# Variants of a minibinder against a bacillibactin transport regulator

The target is the bacillibactin transport regulator from Martelella.

Target sequence: MPDATASLKMPNRSAQTGAEGSSSDVSNIVMHALLLIGHDRSKALDCLDRAREMMATSEEQTASAPPAALPPVAKGGLAPWQISKIKRYINENIDESITLLVLAGQLRLSVSYFSAAFKVSFGVSPHAYIVAQRVERAKQRIALTDASLSEIALDCGLADQAHLSRIFRRHTGYTPSGWRRACASGMEGRLS

Starting binder: SAEEATRRLIRRLKTNLRLMQREKAEGELTPRQIRQMLELFINMIEMVARGASPAAVREYLEDEAEENADESEFNLVSDQFFDVLFN

Predicted complex (target, then binder):
């Protein structure tokens, strides 16, 4: 018969898993799931289920945590010269990749500060603004040229014709083809 | 090709997750932002594991960005995902 010491308790590790460590544990499990996708999708999905369970537990422990405050300087937005520089840069590069890092770099600002200040000044996020500008350029190209929708999508910095069609309809209420027909019927001045 | 586009998305998800881990270690992310990013990763990786196309994943992110358009903390998170995954 095993003696009383054979029933030794397992070391209790739960005291070492404070809230600080749980988000690191979740991100590592998520990385593991991502590495598994090409090899064993079932195991990848199991990893994601574990990650969700850990997130739910952490949420209960931190549910009352206050939202982080914006940097105080960003509450004033961008200066007029910064606004002009960013508008010009976006307009000149609308057909190419535009990242937050590059935009913030134009003004020598951190990405976090730039994003907050941009939203104060423009009323929308940088990504939302760029998408709106791309749609405006697409409206003009559709109305003024015979270029294919695939060509227009790329000229406006969009991924493909399907992407153009989706965001164009979302922003204008028209399909790209519908817009072209409306402009051809003599509505060009009112739609621009 | 569809397979190549999916492999590219998986590589970019790995890149963005590594970037998030570094930003977290450097104290550049709030606890709320970390949670928001992890939720996006979990949902997108699940979509990919279940066979969703990169276009479907982009649509998910676009919908989340629209639903949370009034939250500045989330705007930074979603914009970083757009930048790394689809830009």
């Amino acid at each position: 018969m095993p003696d009383a010491t054979a029933s030794l308790k397992m070391p209790n590790r739960s005291a070492q898993t404070g809230a600080e460590g749980s988000s690191s544990d979740v991100s590592n499990i998520v990385m593991h799931a991502l590495l598994l996708i090409g090899h064993d999708r079932s195991k990848a999905l199991d990893c994601l289920d574990r990650a969700r369970e850990m997130m739910a537990t952490s949420e209960e422990q931190t549910a009352s945590a206050p939202p982080a405050a914006l940097p105080p300087v960003a509450k004033g937005g961008l200066a007029p010269w910064q606004i002009s520089k960013i508008k010009r840069y976006i307009n000149e590069n609308i057909d190419e990749s535009i990242t937050l890092l590059v935009l913030a770099g134009q003004l020598r600002l951190s990405v976090s500060y730039f994003s907050a200040a941009f939203k104060v000044s423009f009323g929308v996020s940088p990504h939302a603004y760029i998408v709106a500008q791309r749609v405006e350029r697409a409206k003009q190209r559709i109305a003024l040229t015979d270029a294919s929708l695939s060509e227009i999508a790329l000229d406006c910095g969009l991924a493909d014709q399907a992407h153009l069609s989706r965001i164009f309809r979302r922003h204008t209420g028209y399909t790209p083809s519908g817009w072209r027909r409306a402009c051809a019927s003599g509505m060009e001045g009112r739609l621009s | 090709s569809a397979e190549e586009a999916t492999r590219r998305l998986i590589r970019r998800l790995k890149t963005n997750l590594r970037l998030m881990q570094r930003e977290k270690a450097e104290g550049e992310l709030t606890p709320r932002q970390i949670r928001q990013m992890l939720e996006l990763f979990i949902n997108m990786i699940e979509m990919v594991a279940r066979g969703a196309s990169p276009a479907a994943v982009r649509e998910y992110l676009e919908d989340e960005a629209e639903e949370n358009a009034d939250e500045s903390e989330f705007n930074l998170v979603s914009d970083q995902f757009f930048d790394v995954l689809f830009n």

All structures are computed rather than measured, as is each verdict on whether an edit strengthens binding, weakens it or leaves it alone.

## 1. Position 23

Changing the binder's glutamate 23 to methionine makes the modelled interaction stronger, and this design replaces the start as the reference. Neither side chain, on helix 1, holds a contact with the target. Elsewhere, binder Ile10 takes over from Ile45 against target Ile37, and binder Lys24 stops packing against target Ser23, but these shifts do not clearly explain the gain.

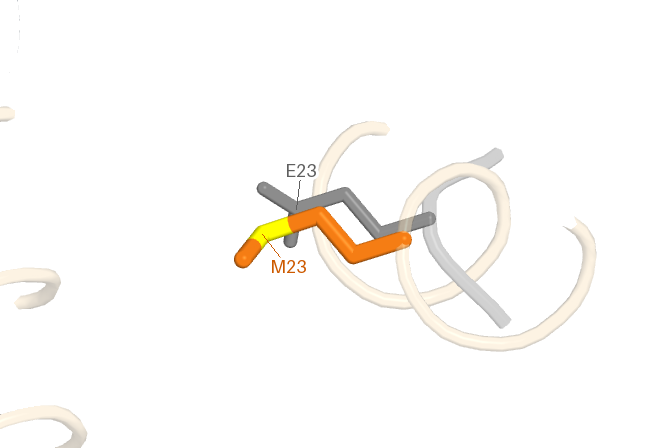
Glutamate 23 (gray) to methionine (orange), with no target residue near enough to be drawn in blue. Each close-up shows one of several predicted models, with close polar atoms joined by dashes; the description keeps to bonds found in a majority of the models.

## 2. Position 45

Editing isoleucine 45 to threonine leaves the modelled interaction about the same, so the reference stands. On helix 2, isoleucine rests against target Leu34 and Leu48. Threonine keeps both and adds Ala33, while binder Ile42 and Glu46 lose some packing. Its similar branched shape may be what lets it pass on this nonpolar surface.

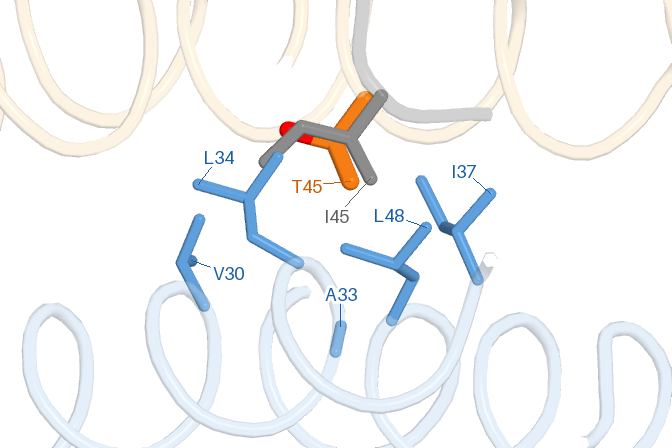
Isoleucine 45 to threonine, with target Ala33, Leu34 and Leu48.

## 3. Position 66

Shortening glutamate 66 to aspartate is neutral by the score and is not kept. Either acid on helix 3 lies against target Arg170 and forms a salt bridge with it, suggesting that the flexible arginine accommodates both lengths. Binder Asp79 slips off target Leu100 at no evident cost.

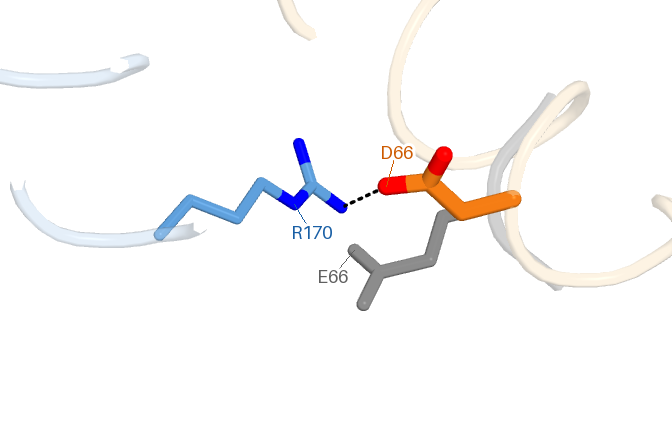
Glutamate 66 to aspartate, beside target Arg170.

## 4. Position 58

With arginine 58 to glutamine, the modelled interaction holds steady and the reference stays. Arginine on helix 3 leans on target His163, whereas glutamine hydrogen-bonds to it. One contact plausibly substitutes for the other, and the positive charge appears dispensable.

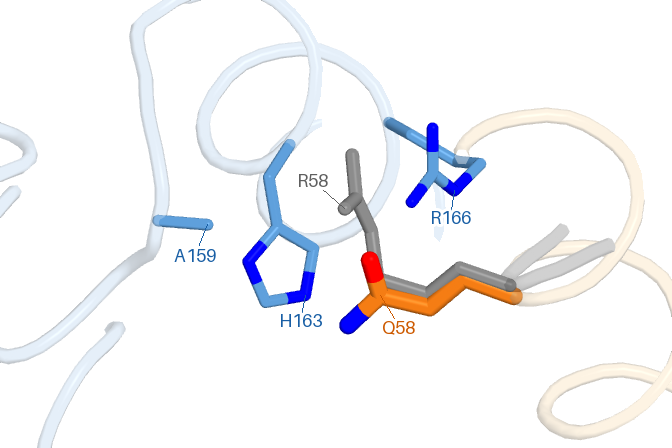
Arginine 58 to glutamine, with target Ala159, His163 and Arg166.

## 5. Position 42

The design taking isoleucine 42 to serine roughly ties with the reference and is set aside. Isoleucine on helix 2 nestles among target Val30, Leu48, Ala51 and Arg52. Serine trades all that for a backbone hydrogen bond to Arg52, and binder Arg35 loses its packing against target Met55. The contacts do not explain why so much lost packing is tolerated.

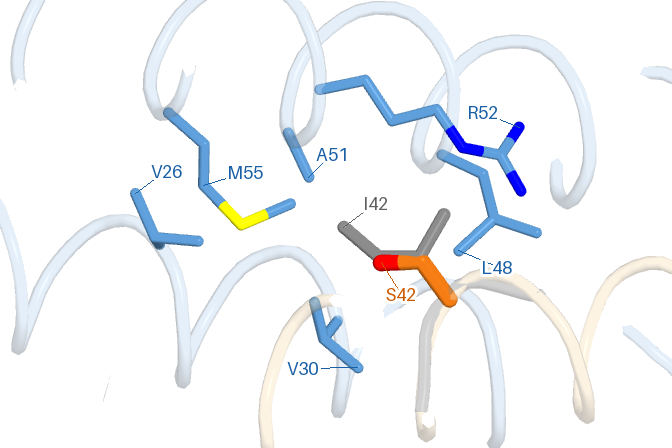
Isoleucine 42 to serine, among target Val30, Leu48, Ala51 and Arg52.

## 6. Position 31

Switching proline 31 to tyrosine makes no real difference by the score, and proline remains. At the start of helix 2, proline has no lasting contact, while the larger ring reaches target Thr62. This contact is probably too peripheral to matter.

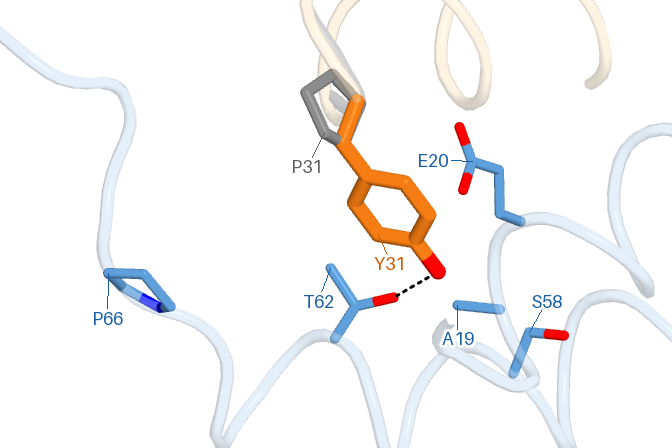
Proline 31 to tyrosine, near target Glu20, Ser58 and Thr62.

## 7. Position 14

Reversing a charge, lysine 14 to glutamate, preserves the modelled interaction and is not carried forward. From helix 1, lysine lies along target Met31, Leu34 and Leu35; the shorter glutamate retains only Met31. Binder Ile10 moves from target Ile37 to Leu34, and binder Ile45 replaces Ala49 against that isoleucine, a reshuffle that may compensate.

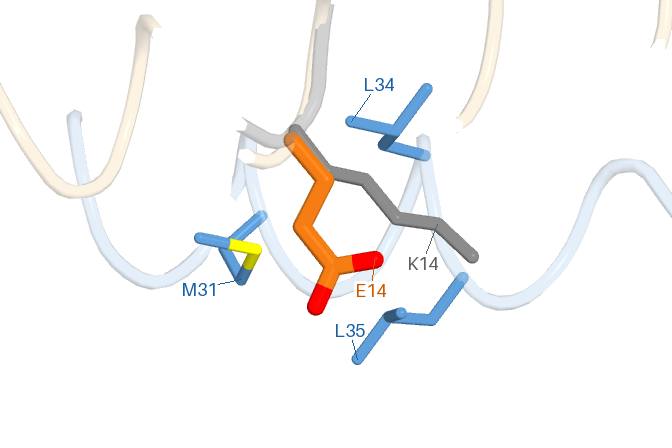
Lysine 14 to glutamate, with target Met31, Leu34 and Leu35.

## 8. Position 24

Trimming lysine 24 to alanine gives a design on a par with the reference, which keeps its lysine. The edit removes hydrogen bonds from helix 1 to target Ser23 and Ser24. Such bonds may be worth little when water can satisfy the same groups.

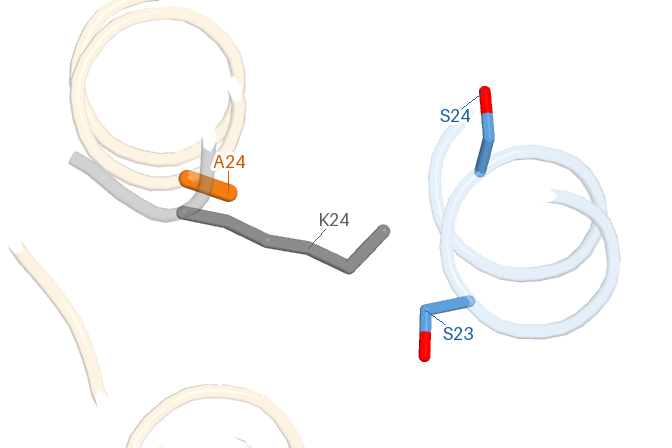
Lysine 24 to alanine, opposite target Ser23 and Ser24.

## 9. Position 43

Lengthening asparagine 43 to glutamine is superior by the score, and the edit joins Met23 in the reference. Both amides hydrogen-bond from helix 2 to target Arg52. The extra methylene might allow a more relaxed geometry, though the contacts themselves show no difference.

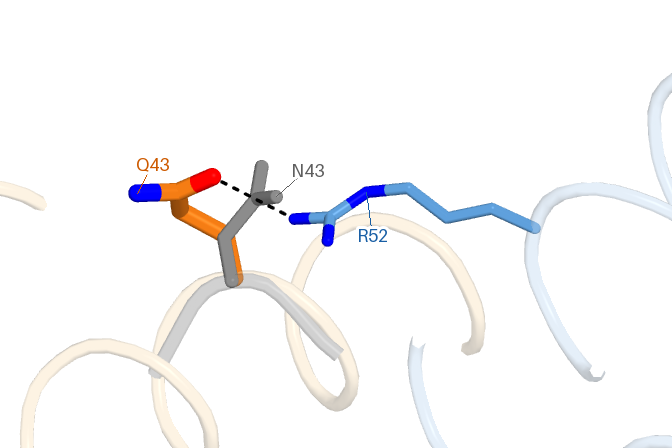
Asparagine 43 to glutamine, beside target Arg52.

## 10. Position 21

Changing glutamine 21 to phenylalanine leaves the modelled interaction essentially level, so glutamine stays. The ring on helix 1 still sits against target Ser27 but cannot make the amide's hydrogen bond. Binder Phe41 meets target Val30 as binder Lys14 leaves target Met31, and the gains and losses may cancel.

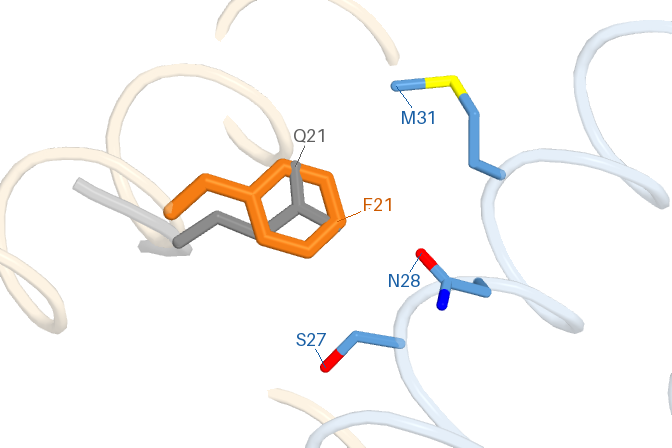
Glutamine 21 to phenylalanine, with target Ser27, Asn28 and Met31.

## 11. Position 82

Editing phenylalanine 82 to glutamine weakens the modelled interaction and is rejected. On helix 4, phenylalanine lies against target His127, and glutamine keeps that contact and even adds a hydrogen bond. However, binder Ala69 and Asn75 lose their hydrogen bonds to target Lys119, and binder Glu66 its packing against target Arg170. The aromatic ring may help seat this whole region.

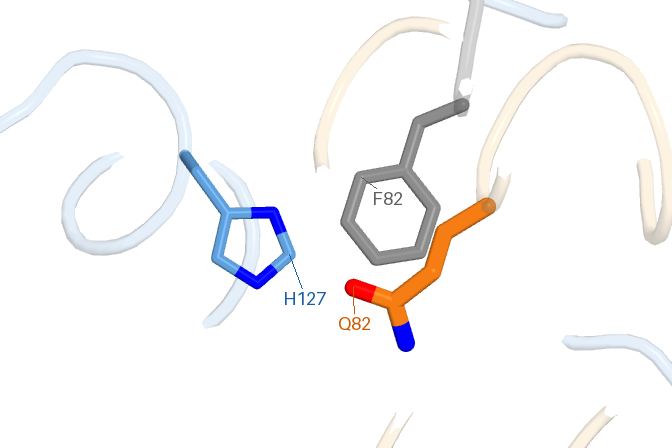
Phenylalanine 82 to glutamine, beside target His127.

## 12. Position 59

The design with glutamate 59 to tryptophan is inferior by the score and is dropped. Both side chains on helix 3 contact target Arg166, but binder Asp79 loses its hydrogen bond to the backbone of target His127. An acid probably suits the arginine better than a bulky neutral ring does.

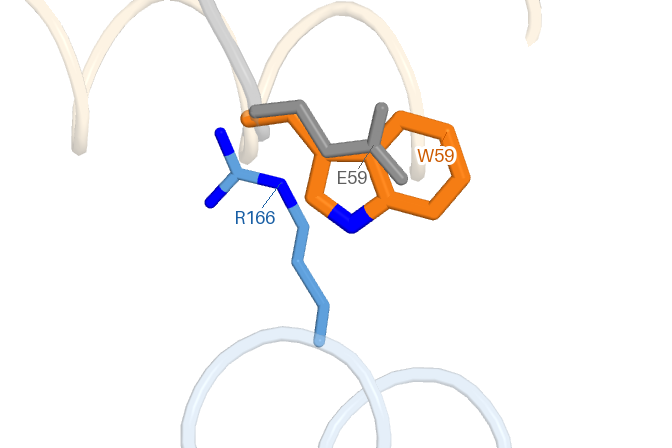
Glutamate 59 to tryptophan, next to target Arg166.

## 13. Position 48

Enlarging valine 48 to leucine has little effect on the modelled interaction, and the reference is unchanged. Valine on helix 2 fits against target Ile37, which leucine only grazes despite its size. A new contact between binder Phe41 and target Val30 may offset the looser fit.

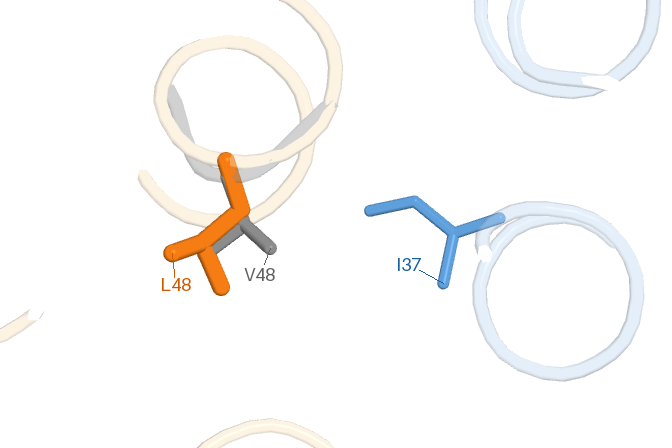
Valine 48 to leucine, beside target Ile37.

## 14. Position 87

On changing asparagine 87 to tyrosine, the modelled interaction gets weaker, so asparagine stays. This terminal residue hydrogen-bonds to target Ser97 and the Ile98 backbone, and rests on Thr99. Tyrosine merely brushes that loop, and binder Asp79 parts from target Leu100. The ring seems too large to reproduce the amide's close polar fit.

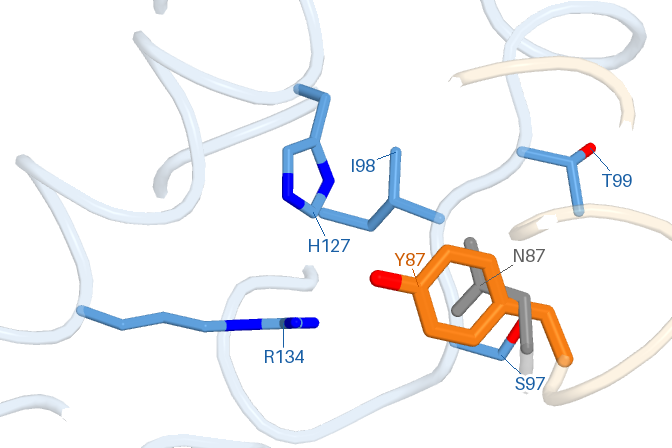
Asparagine 87 to tyrosine, with target Ser97, Ile98 and Thr99.

## 15. Position 35

Exchanging arginine 35 to lysine is about even by the score and is not adopted. Arginine on helix 2 lies against target Met55 and Glu59, hydrogen-bonding to the former's backbone and forming a salt bridge with the latter. Lysine hardly reaches either. Keeping a positive charge nearby may suffice, but the contacts alone would suggest a loss.

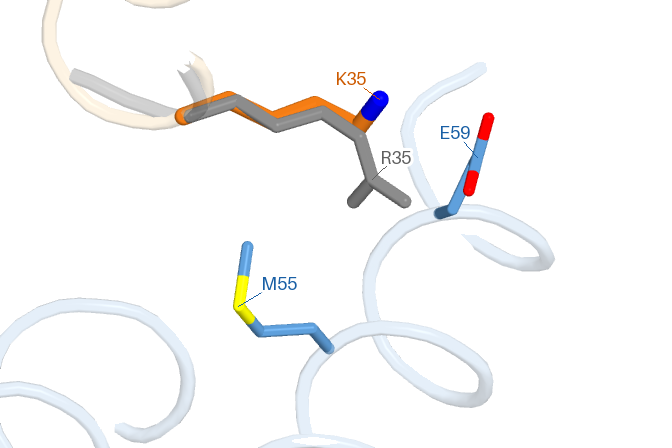
Arginine 35 to lysine, with target Met55 and Glu59.

## 16. Position 38

Taking leucine 38 to threonine gives a weaker modelled interaction, and the edit is discarded. From helix 2, leucine spans target Ser23, Val26, Ser27 and Met55, while threonine reaches only Met55. Binder Lys14, Lys24 and Glu66 also lose contacts. Leucine's nonpolar reach is probably needed to fill this space.

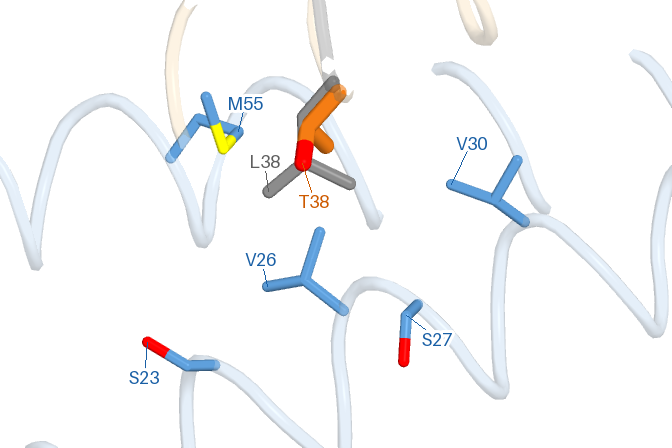
Leucine 38 to threonine, among target Ser23, Val26, Ser27 and Met55.

## 17. Position 76

Leucine 76 to glutamine proves inferior by the score, so the reference keeps leucine. On helix 4, leucine presses against target Ser112, whereas glutamine only skims Ser112, Ser115 and Ala116. Binder Asp79 also loses its packing and hydrogen bond at target His127, suggesting that leucine helps hold the helix in place.

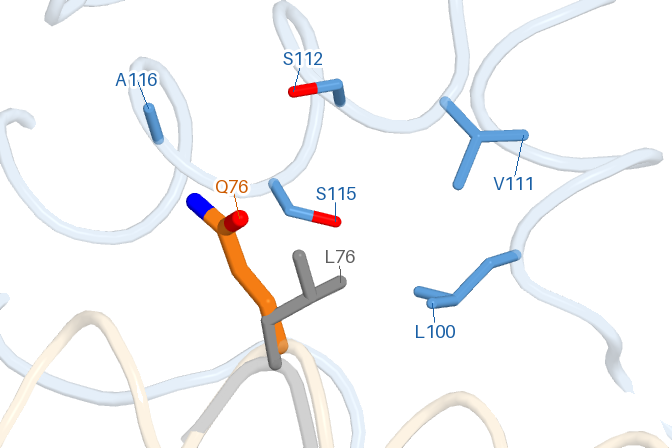
Leucine 76 to glutamine, with target Ser112, Ser115 and Ala116.

## 18. Position 80

With glutamine 80 to leucine, the modelled interaction gets stronger, and the edit enters the reference. Glutamine on helix 4 has no persistent contact, while leucine lightly touches target Leu100 and Val111. Binder Leu76 and Phe41 gain target Ser115 and Val30 respectively, although binder Gln21 stops packing against target Ser27. A nonpolar side chain plausibly suits this patch, but such light contact may not explain the whole gain.

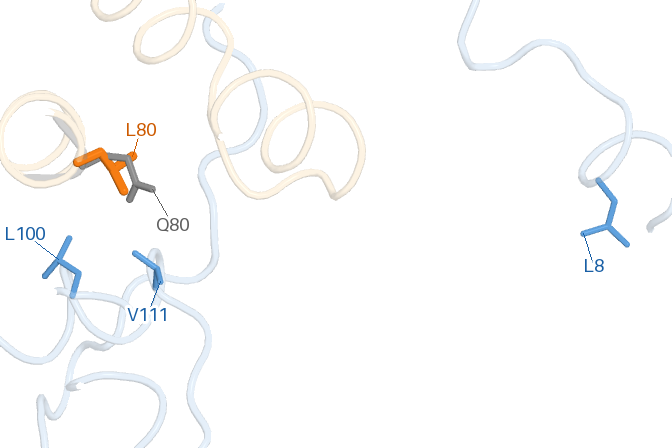
Glutamine 80 to leucine, near target Leu8, Leu100 and Val111.

## What the predictions favor

The best design combines glutamate 23 to methionine, asparagine 43 to glutamine and glutamine 80 to leucine. Its modelled interaction is far stronger than the start's, and its interface is predicted with confidence.

Final binder: SAEEATRRLIRRLKTNLRLMQRMKAEGELTPRQIRQMLELFIQMIEMVARGASPAAVREYLEDEAEENADESEFNLVSDLFFDVLFN

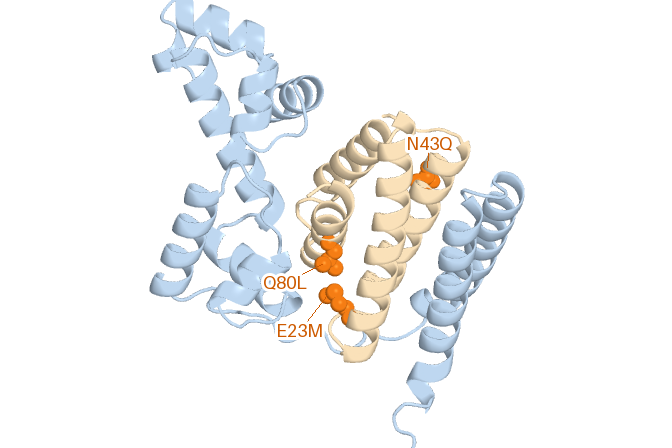
The final complex, with the target pale blue, the binder pale orange and the edited Met23, Gln43 and Leu80 side chains as orange spheres.

Along binder helices 1 and 2, the predictions favor nonpolar cover for the target surface around Val26, Val30, Leu34 and Met55. Binder Leu38 is the sensitive point, whereas positions 42 and 45 each accept a small polar residue. Glutamine is preferred to asparagine at 43, facing target Arg52, and methionine to glutamate at 23, for no clear structural reason.

On helix 3, acids at 59, 62, 63 and 66 pair with target Arg166 and Arg170, and either acid length serves at 66. On helix 4, the predictions favor leucines at 76 and 80 and phenylalanine at 82, followed by a compact amide at 87 to hydrogen-bond with the target's loop.

They disfavor threonine at 38, glutamine at 76, 80 or 82, and the large aromatics tried at 59 and 87. Several of those edits also disturb binder Asp79, so its fit near target Leu100 and His127 is worth checking in any new design.